An arginine, carried on a loop beside a patch of aromatic and aliphatic side chains, is the most distinctive residue of this site. The target is the coenzyme Q-binding protein COQ10 START domain-containing protein from the Terrabacteria group, and the binder is a three-helix miniprotein of 65 residues. Binding has not been measured; every structure and outcome here is a computed prediction.

Target sequence: MQTRHVAVIGAPPDAVFAVAADVERWPSLHRAYRWCRVLERGSDRLVFEMAGLIRGWPARWTAIQERSPAARHLAFRHIKGITTGMRVNWSLLPHQDGTSVLLEHDLVISWPLVGETITNWIVGPVFIDWIARQTLMAVKQAAEHVEEGASCDVWW

Starting binder: SKEEEERIVRVFGEKLKAALDEDDDVLSEEKILRVGLATIREFGGTPEAKRVVRQLYFFFFYFLQ

In silico complex, binder last:
Amino acid sequence: MQTRHVAVIGAPPDAVFAVAADVERWPSLHRAYRWCRVLERGSDRLVFEMAGLIRGWPARWTAIQERSPAARHLAFRHIKGITTGMRVNWSLLPHQDGTSVLLEHDLVISWPLVGETITNWIVGPVFIDWIARQTLMAVKQAAEHVEEGASCDVWW
Amino acid sequence: SKEEEERIVRVFGEKLKAALDEDDDVLSEEKILRVGLATIREFGGTPEAKRVVRQLYFFFFYFLQ
């Protein structure tokens, strides 16, 4: 199962990329993200554990993030937790009003007896769709707030 | 049947989404149980509907622990 979410964010692509890439900050951006713990840190790669409360459903997962700043792309792969095997992609393109963001989730659940059916009709539509929209809105608000603040505070 | 099982799961998901959207947007045991009973009722209280909803209860309550 795959979901897609699109938004235009009123900030430059590099600013949007910096906000979206900083997963350690996500708990400060939205209360659905409770905490983040970095397990391995590289220049363009991060392995981290995230705890969330997604529509009241507690979740904990481990993911690998790969950053491609020149391509303005973020890739995530879940390697532990209920959503193991899920891939997430952020594609950022310049837009006349800032940045066009495409957020994609490729969701596979390997739970016995419930795998594809529960994935397609419950986990995806009820929980993944919701958290994708919340995350995208939180990144939008954070990136746009920085731009507004910088503009307002520069000089008197 | 597999087709009927899929239809029961779909209806449960739709009712759960509606229950979350109508209330505080927070999953709870009460909502899971209420949605399960409503799903069983919509399918006429059949043994298959009860079995599928029981599997969904296991799925949610296992991961809520």
């Amino acid at each position: 199962m795959q979901t897609r979410h699109v938004a235009v964010i009123g900030a430059p692509p590099d600013a949007v990329f910096a906000v979206a890439a900083d997963v350690e900050r996500w708990p400060s951006l939205h209360r659905a993200y409770r905490w983040c713990r970095v397990l391995e840190r590289g220049s363009d790669r991060l392995v981290f554990e995230m705890a969330g409360l997604i529509r009241g459903w507690p979740a904990r997962w481990t993911a690998i993030q790969e950053r491609s700043p020149a391509a303005r792309h973020l890739a995530f792969r879940h390697i532990k937790g209920i959503t193991t095997g899920m891939r997430v992609n952020w594609s950022l393109l310049p837009h006349q009003d800032g940045t066009s963001v495409l957020l994609e989730h490729d969701l596979v659940i390997s739970w016995p007896l419930v795998g594809e059916t529960i994935t397609n009709w419950i986990v995806g539509p009820v929980f993944i769709d919701w958290i994708a929209r919340q995350t995208l809105m939180a990144v939008k608000q954070a990136a746009e707030h920085v731009e507004e603040g910088a503009s307002c505070d520069v000089w008197w | 049947s597999k087709e009927e099982e899929e239809r029961i799961v779909r209806v449960f998901g739709e009712k759960l989404k509606a229950a979350l959207d109508e209330d505080d947007d927070v999953l709870s045991e009460e909502k899971i149980l209420r949605v399960g009973l409503a799903t069983i009722r919509e399918f006429g209280g059949t043994p298959e509907a009860k079995r599928v909803v029981r599997q969904l209860y296991f799925f949610f309550f296992y991961f809520l622990q």

Binder helix 1 lies along the target's helical residues T117, I118, W121, I122 and F127. Its end and the following loop meet the arginine, target R55, while helix 3 brings several aromatic rings toward target W57 and W111. Each candidate carries edits to the parent sequence, meaning the best binder so far, and is compared with it.

## Candidate 1

R10->Y/F60->I is predicted to destabilize the complex greatly. In helix 1, tyrosine rests against target W121 as arginine did. In helix 3, F60 reaches target I122 and F127, whereas the shorter isoleucine meets target W57 instead. The hydrogen bond from binder E6 to target W121 also disappears. Losing the ring's hydrophobic reach is a plausible cause, although the two edits cannot be separated.

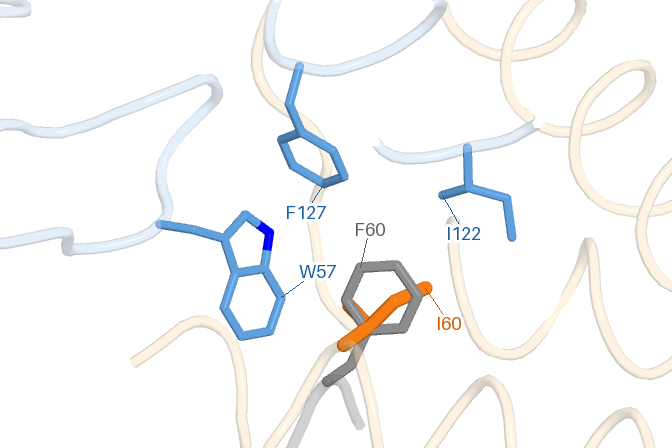
F60->I near target W57, I122 and F127, with the old side chain gray, the new one orange and target residues blue. Only one of the repeated predictions is pictured each time, with dashes for its possible hydrogen bonds; only those that persist from model to model count as bonds in the text.

## Candidate 2

E6->P/L56->I gives a better predicted binder and becomes the parent sequence. Proline in helix 1 stays against target T117 but gives up target W121, hydrogen bond included. In helix 3, isoleucine keeps leucine's contact with target I118 and adds I122. Its different branching may suit this aliphatic surface well enough to outweigh the lost bond.

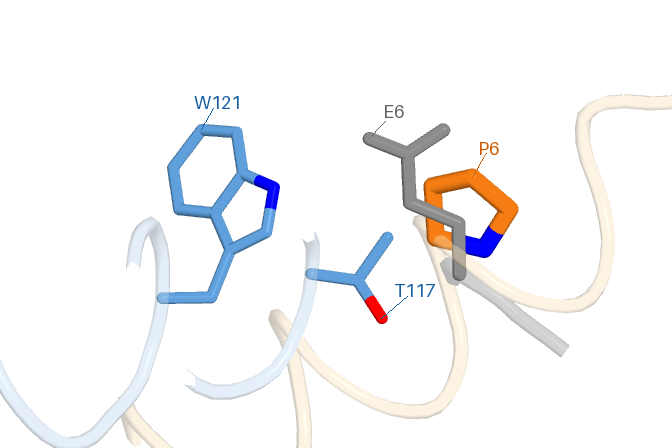
E6->P beside target T117 and W121.

## Candidate 3

The calculation strongly disfavors E5->R/G13->T/F63->P. Binder position 5 only grazes the target with either residue. Threonine at 13 hydrogen-bonds to the backbone of target W121, but farther along helix 1, D21 loses its salt bridge to target R55. Proline at 63 abandons target W57, I82 and W111 and, lacking an amide hydrogen, may distort the end of helix 3.

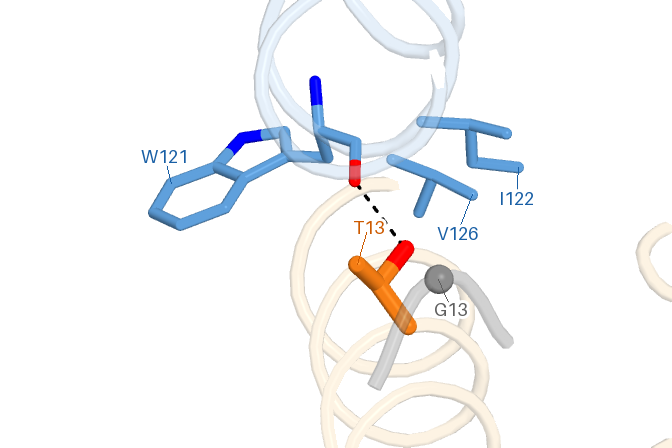
G13->T with target W121, I122 and V126.

## Candidate 4

With R10->A/I56->F/F63->P, the design is a far poorer predicted binder. Alanine still touches target W121, and phenylalanine at 56 keeps target I122 but loses I118. Proline again takes position 63 out of the interface. Its presence in two large setbacks makes it a suspect, though it is never tested alone.

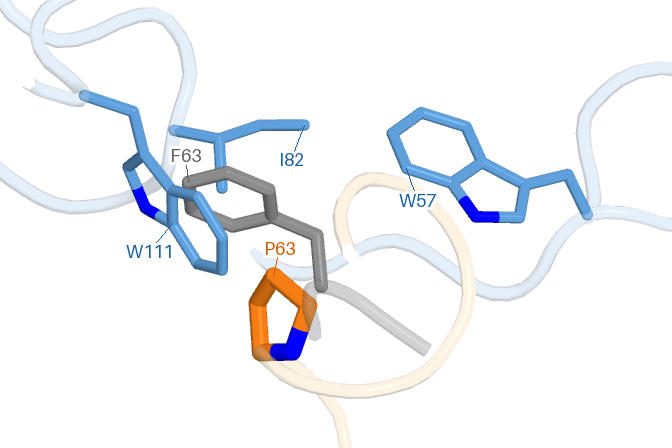
F63->P with target W57, I82 and W111.

## Candidate 5

P6->E/L27->T/S28->T is predicted to stabilize the complex, and all three edits pass into the parent sequence. The restored glutamate recovers its hydrogen bond to target W121. In the binder loop, position 27 gives up its backbone bond to target R55 and its contacts with G56, W57 and F127.

At the start of helix 2, however, T28 hydrogen-bonds to the backbone of target R55 and lies against G56, where serine made no lasting contact. Binder L20 also gains a backbone hydrogen bond to target R55 and contact with F127. This rearranged hold on the target loop may explain the gain, but no single edit can be credited.

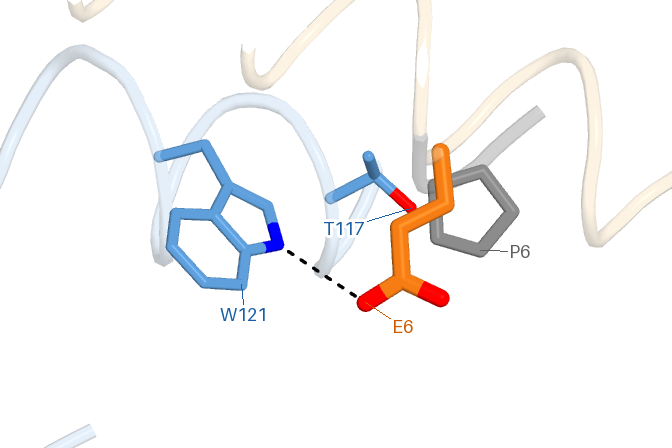
P6->E beside target T117 and W121.

## Candidate 6

L37->A/I40->L/F63->I leaves predicted stability about the same, so the parent sequence stays. Positions 37 and 40 in helix 2 do not engage the target before or after. Isoleucine at 63 leaves target W111 and only brushes I82, suggesting that the ring is dispensable in this parent.

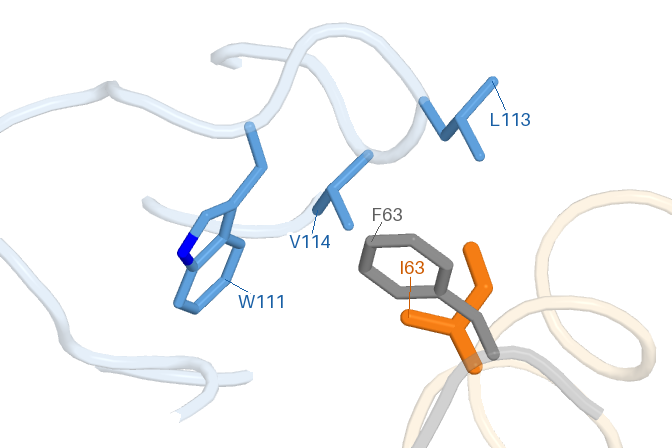
F63->I with target W111, L113 and V114.

## Candidate 7

K17->E/F58->M/F59->M is disfavored by the calculation. In helix 1, glutamate replaces a positive charge near target R133 with a salt bridge to target R55, ordinarily a welcome exchange. Binder position 58 has no lasting contact either way. Methionine at 59 keeps target I118 and V123 and gains W111, but loses W57 and V114. A flexible chain may fill this space less well than a flat ring, at a cost the salt bridge does not repay.

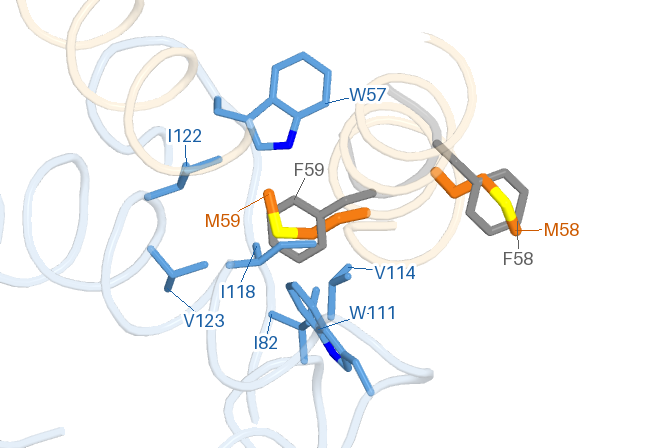
F59->M and F58->M with target W57, W111, V114, I118 and V123 among the residues drawn.

## Candidate 8

The calculation shows no real preference for E6->R/F63->L/L64->F, and the edits are not kept. Arginine retains target T117 but loses the hydrogen bond to W121. Leucine at 63 preserves contact with target W111, while the ring at 64 extends from target W57 to A59 and I82. Gains and losses may cancel, or each may be small.

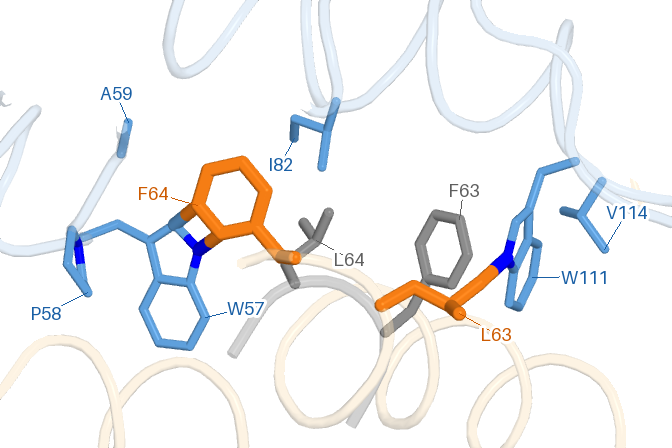
L64->F and F63->L with target W57, P58, A59, I82, W111 and V114.

## Candidate 9

E6->Q/F12->Q makes a poorer predicted binder. Both edits lie in helix 1: Q6 keeps target T117 but loses W121, and Q12 drops the ring's contact with target I122. Since candidates 2 and 8 lose the same W121 interaction without a net penalty, the likelier cause is a polar amide replacing F12 opposite a hydrophobic side chain.

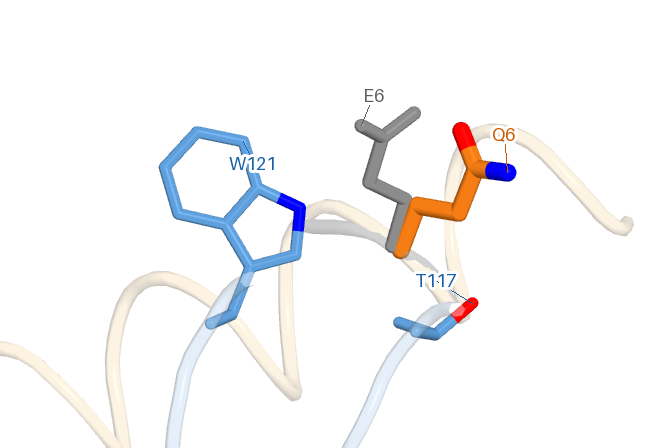
E6->Q beside target T117 and W121.

## Candidate 10

For L20->S/D21->R/F63->L, the prediction is a strongly destabilized complex. Serine keeps the backbone hydrogen bond to target R55 but no longer reaches F127. Arginine at 21 removes the salt bridge and offers target R55 a like charge. Leucine at 63 still meets target W111, as in candidate 8, so the damage probably arises at the end of helix 1.

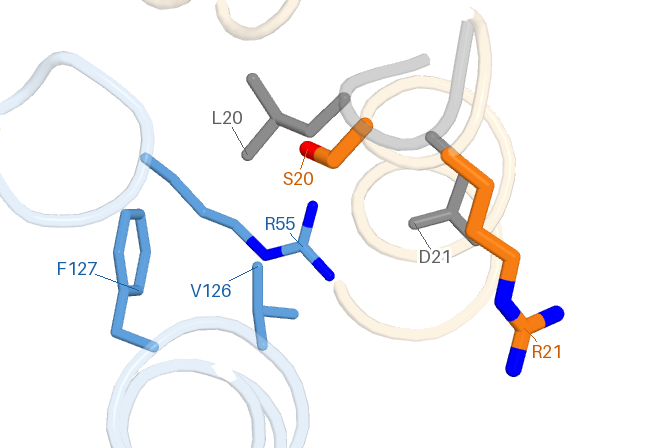
L20->S and D21->R with target R55, V126 and F127.

## Candidate 11

S1->G/F63->I is about as good a predicted binder as the parent sequence, which is retained. The binder's first residue stays out of the interface, and isoleucine at 63 trades target W111 for L113. The end of helix 3 seems able to settle against different hydrophobic neighbors.

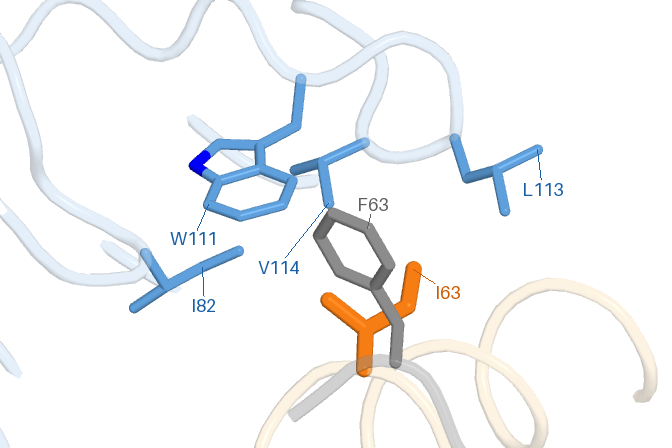
F63->I with target I82, W111, L113 and V114.

## Candidate 12

L20->K/L64->F is heavily disfavored by the calculation. Lysine loses leucine's contacts with target R55 and F127, including the backbone hydrogen bond. Phenylalanine at 64 remains on target W57 and was tolerated in candidate 8. That points to position 20, where a positive charge should suit neither a neighboring arginine nor a nonpolar surface.

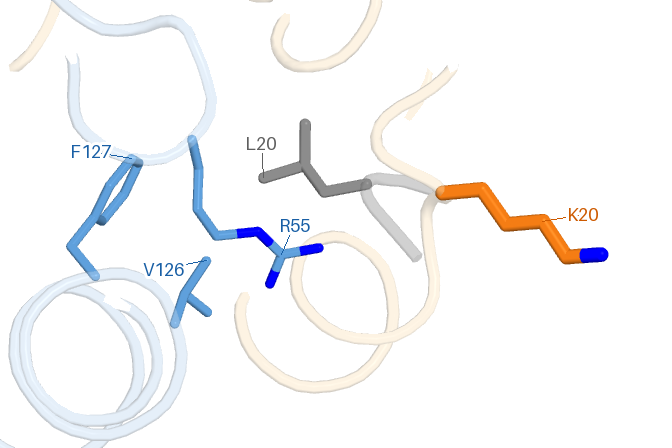
L20->K with target R55, V126 and F127.

## Candidate 13

G13->L/L20->E/T28->Q yields a much poorer predicted binder. It cannot be placed reliably on the target, so there are no new contacts to interpret. In the parent sequence, G13 lightly touches target W121, I122 and V126, and leucine may not fit there. The other edits replace residues that hydrogen-bond to target R55.

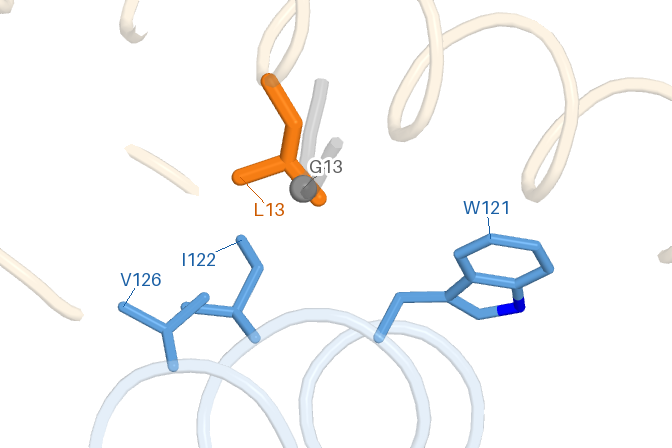
G13->L with target W121, I122 and V126.

## Candidate 14

R10->L/G13->F/L20->D is expected to destabilize the complex severely. Again the binding geometry is too uncertain to explain the result. Reasoning from the parent sequence, a ring at 13 could crowd the target helix, and aspartate at 20 would put charge beside target F127. The effect of replacing R10, which leans on target W121, is unknown.

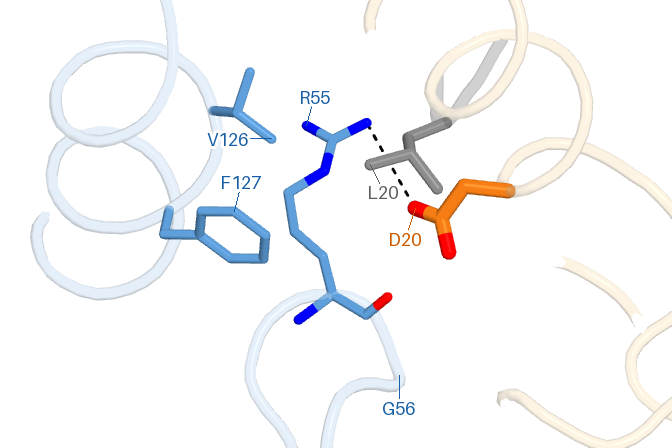
L20->D with target R55, G56, V126 and F127.

## Candidate 15

After E22->K/F63->I, predicted binding is essentially unchanged, and the parent sequence stands. The charge reversal falls on a binder loop position with no lasting target contact. Isoleucine at 63 keeps target W111 and adds L113. Binder T28, E29 and I32 also reach target W57, showing that added contacts need not improve a design.

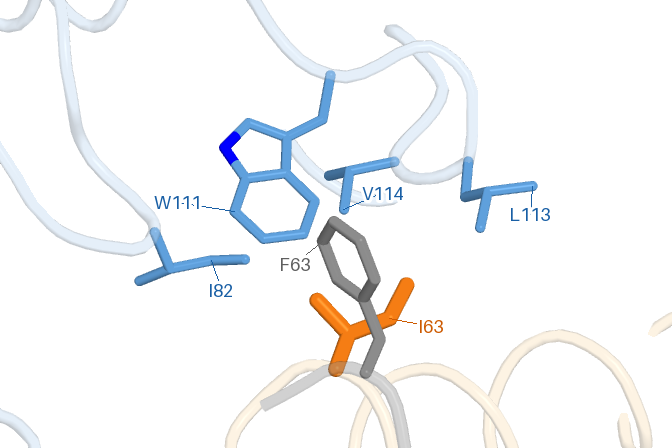
F63->I near target I82, W111, L113 and V114.

## Candidate 16

The calculation disfavors R10->V/F59->W/F63->L. Valine and leucine preserve the contacts with target W121 and W111, respectively. Tryptophan at 59 keeps target I118 and V123 but, despite its size, loses W57 and V114. Methionine loses the same partners in candidate 7, suggesting that this spot suits the shape of phenylalanine in particular.

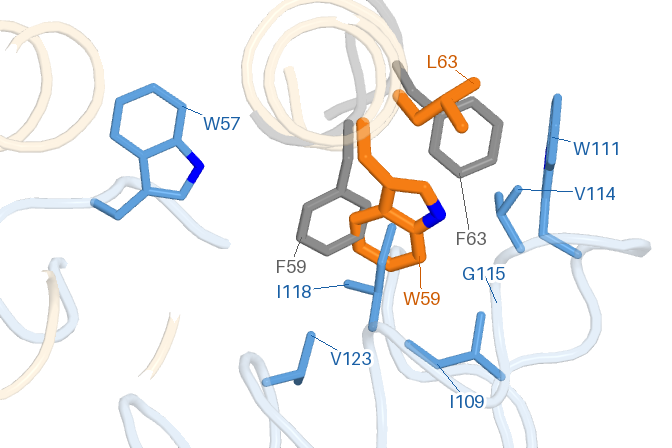
F59->W and F63->L with target W57, W111, V114, I118 and V123 among the residues drawn.

## Candidate 17

K17->V/L20->Y/L64->V produces a far poorer predicted binder. Valine at 17 removes the charge near target R133 and touches V126. Tyrosine retains target R55 and F127, adds V126, and hydrogen-bonds to W57 and the R55 backbone. Valine at 64 shifts from target W57 to I82. These contacts do not explain so large a loss, though tyrosine may be too bulky or polar for leucine's place.

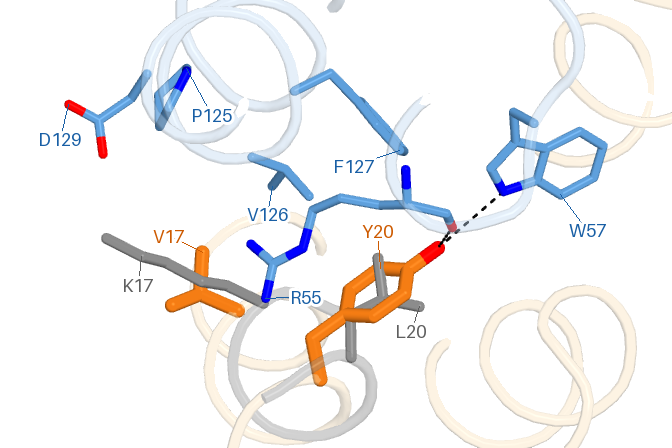
L20->Y and K17->V with target R55, W57, P125, V126, F127 and D129.

## Candidate 18

I40->L/F63->I is neither favored nor disfavored to any clear degree, and is not carried forward. Binder position 40 remains outside the interface, while isoleucine at 63 exchanges target W111 for a glancing contact with I82. As in candidate 6, that exchange appears to cost little.

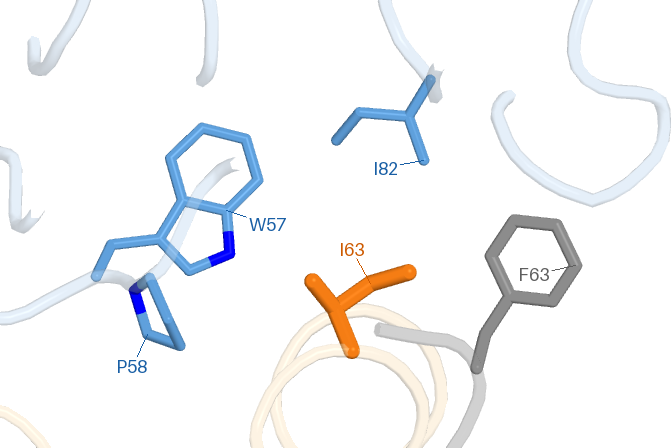
F63->I with target W57, P58 and I82, the old binder overlaid on the new pose.

## The final design

Candidate 5 is the best overall, a far better predicted binder than the starting design, with a confidently modelled interface. Its net edits are L27->T/S28->T/L56->I, since position 6 returns to glutamate.

Final binder: SKEEEERIVRVFGEKLKAALDEDDDVTTEEKILRVGLATIREFGGTPEAKRVVRQIYFFFFYFLQ

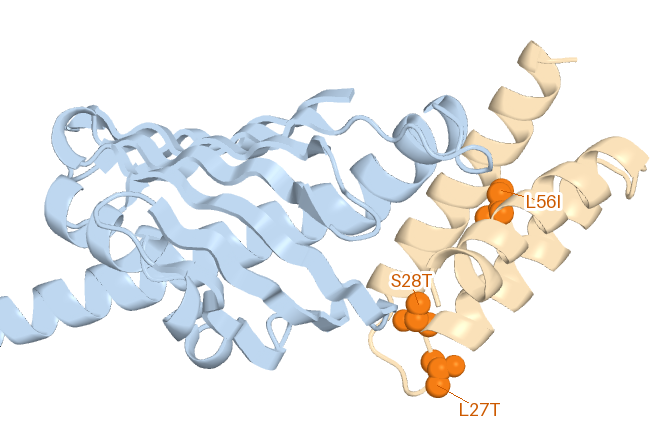
The final complex, with the target pale blue, the binder pale orange and side chains that differ from the start as orange spheres.

## What this target wants

The predictions favor a closely fitted hydrophobic face joined to a polar hold on target R55, although grouped edits make each positional preference an inference. Around that arginine, the favored binder has leucine at 20, which also covers target F127, aspartate at 21 for the salt bridge, and threonine at 28 to bond with the target backbone. Every candidate that replaces L20, whether with a small polar, charged or aromatic residue, is strongly disfavored.

Across target W57, I118, I122, V123 and F127, the predictions favor phenylalanine at binder positions 12, 59 and 60 and isoleucine at 56, supported by the unedited V9 and L16. Binder position 6 is more permissive, and 63 accepts phenylalanine, leucine or isoleucine. The calculation argues for keeping glycine at 13, and for avoiding proline at 63, a polar side chain at 12, positive charge at 20 or 21, and differently shaped replacements for the rings at 59 and 60.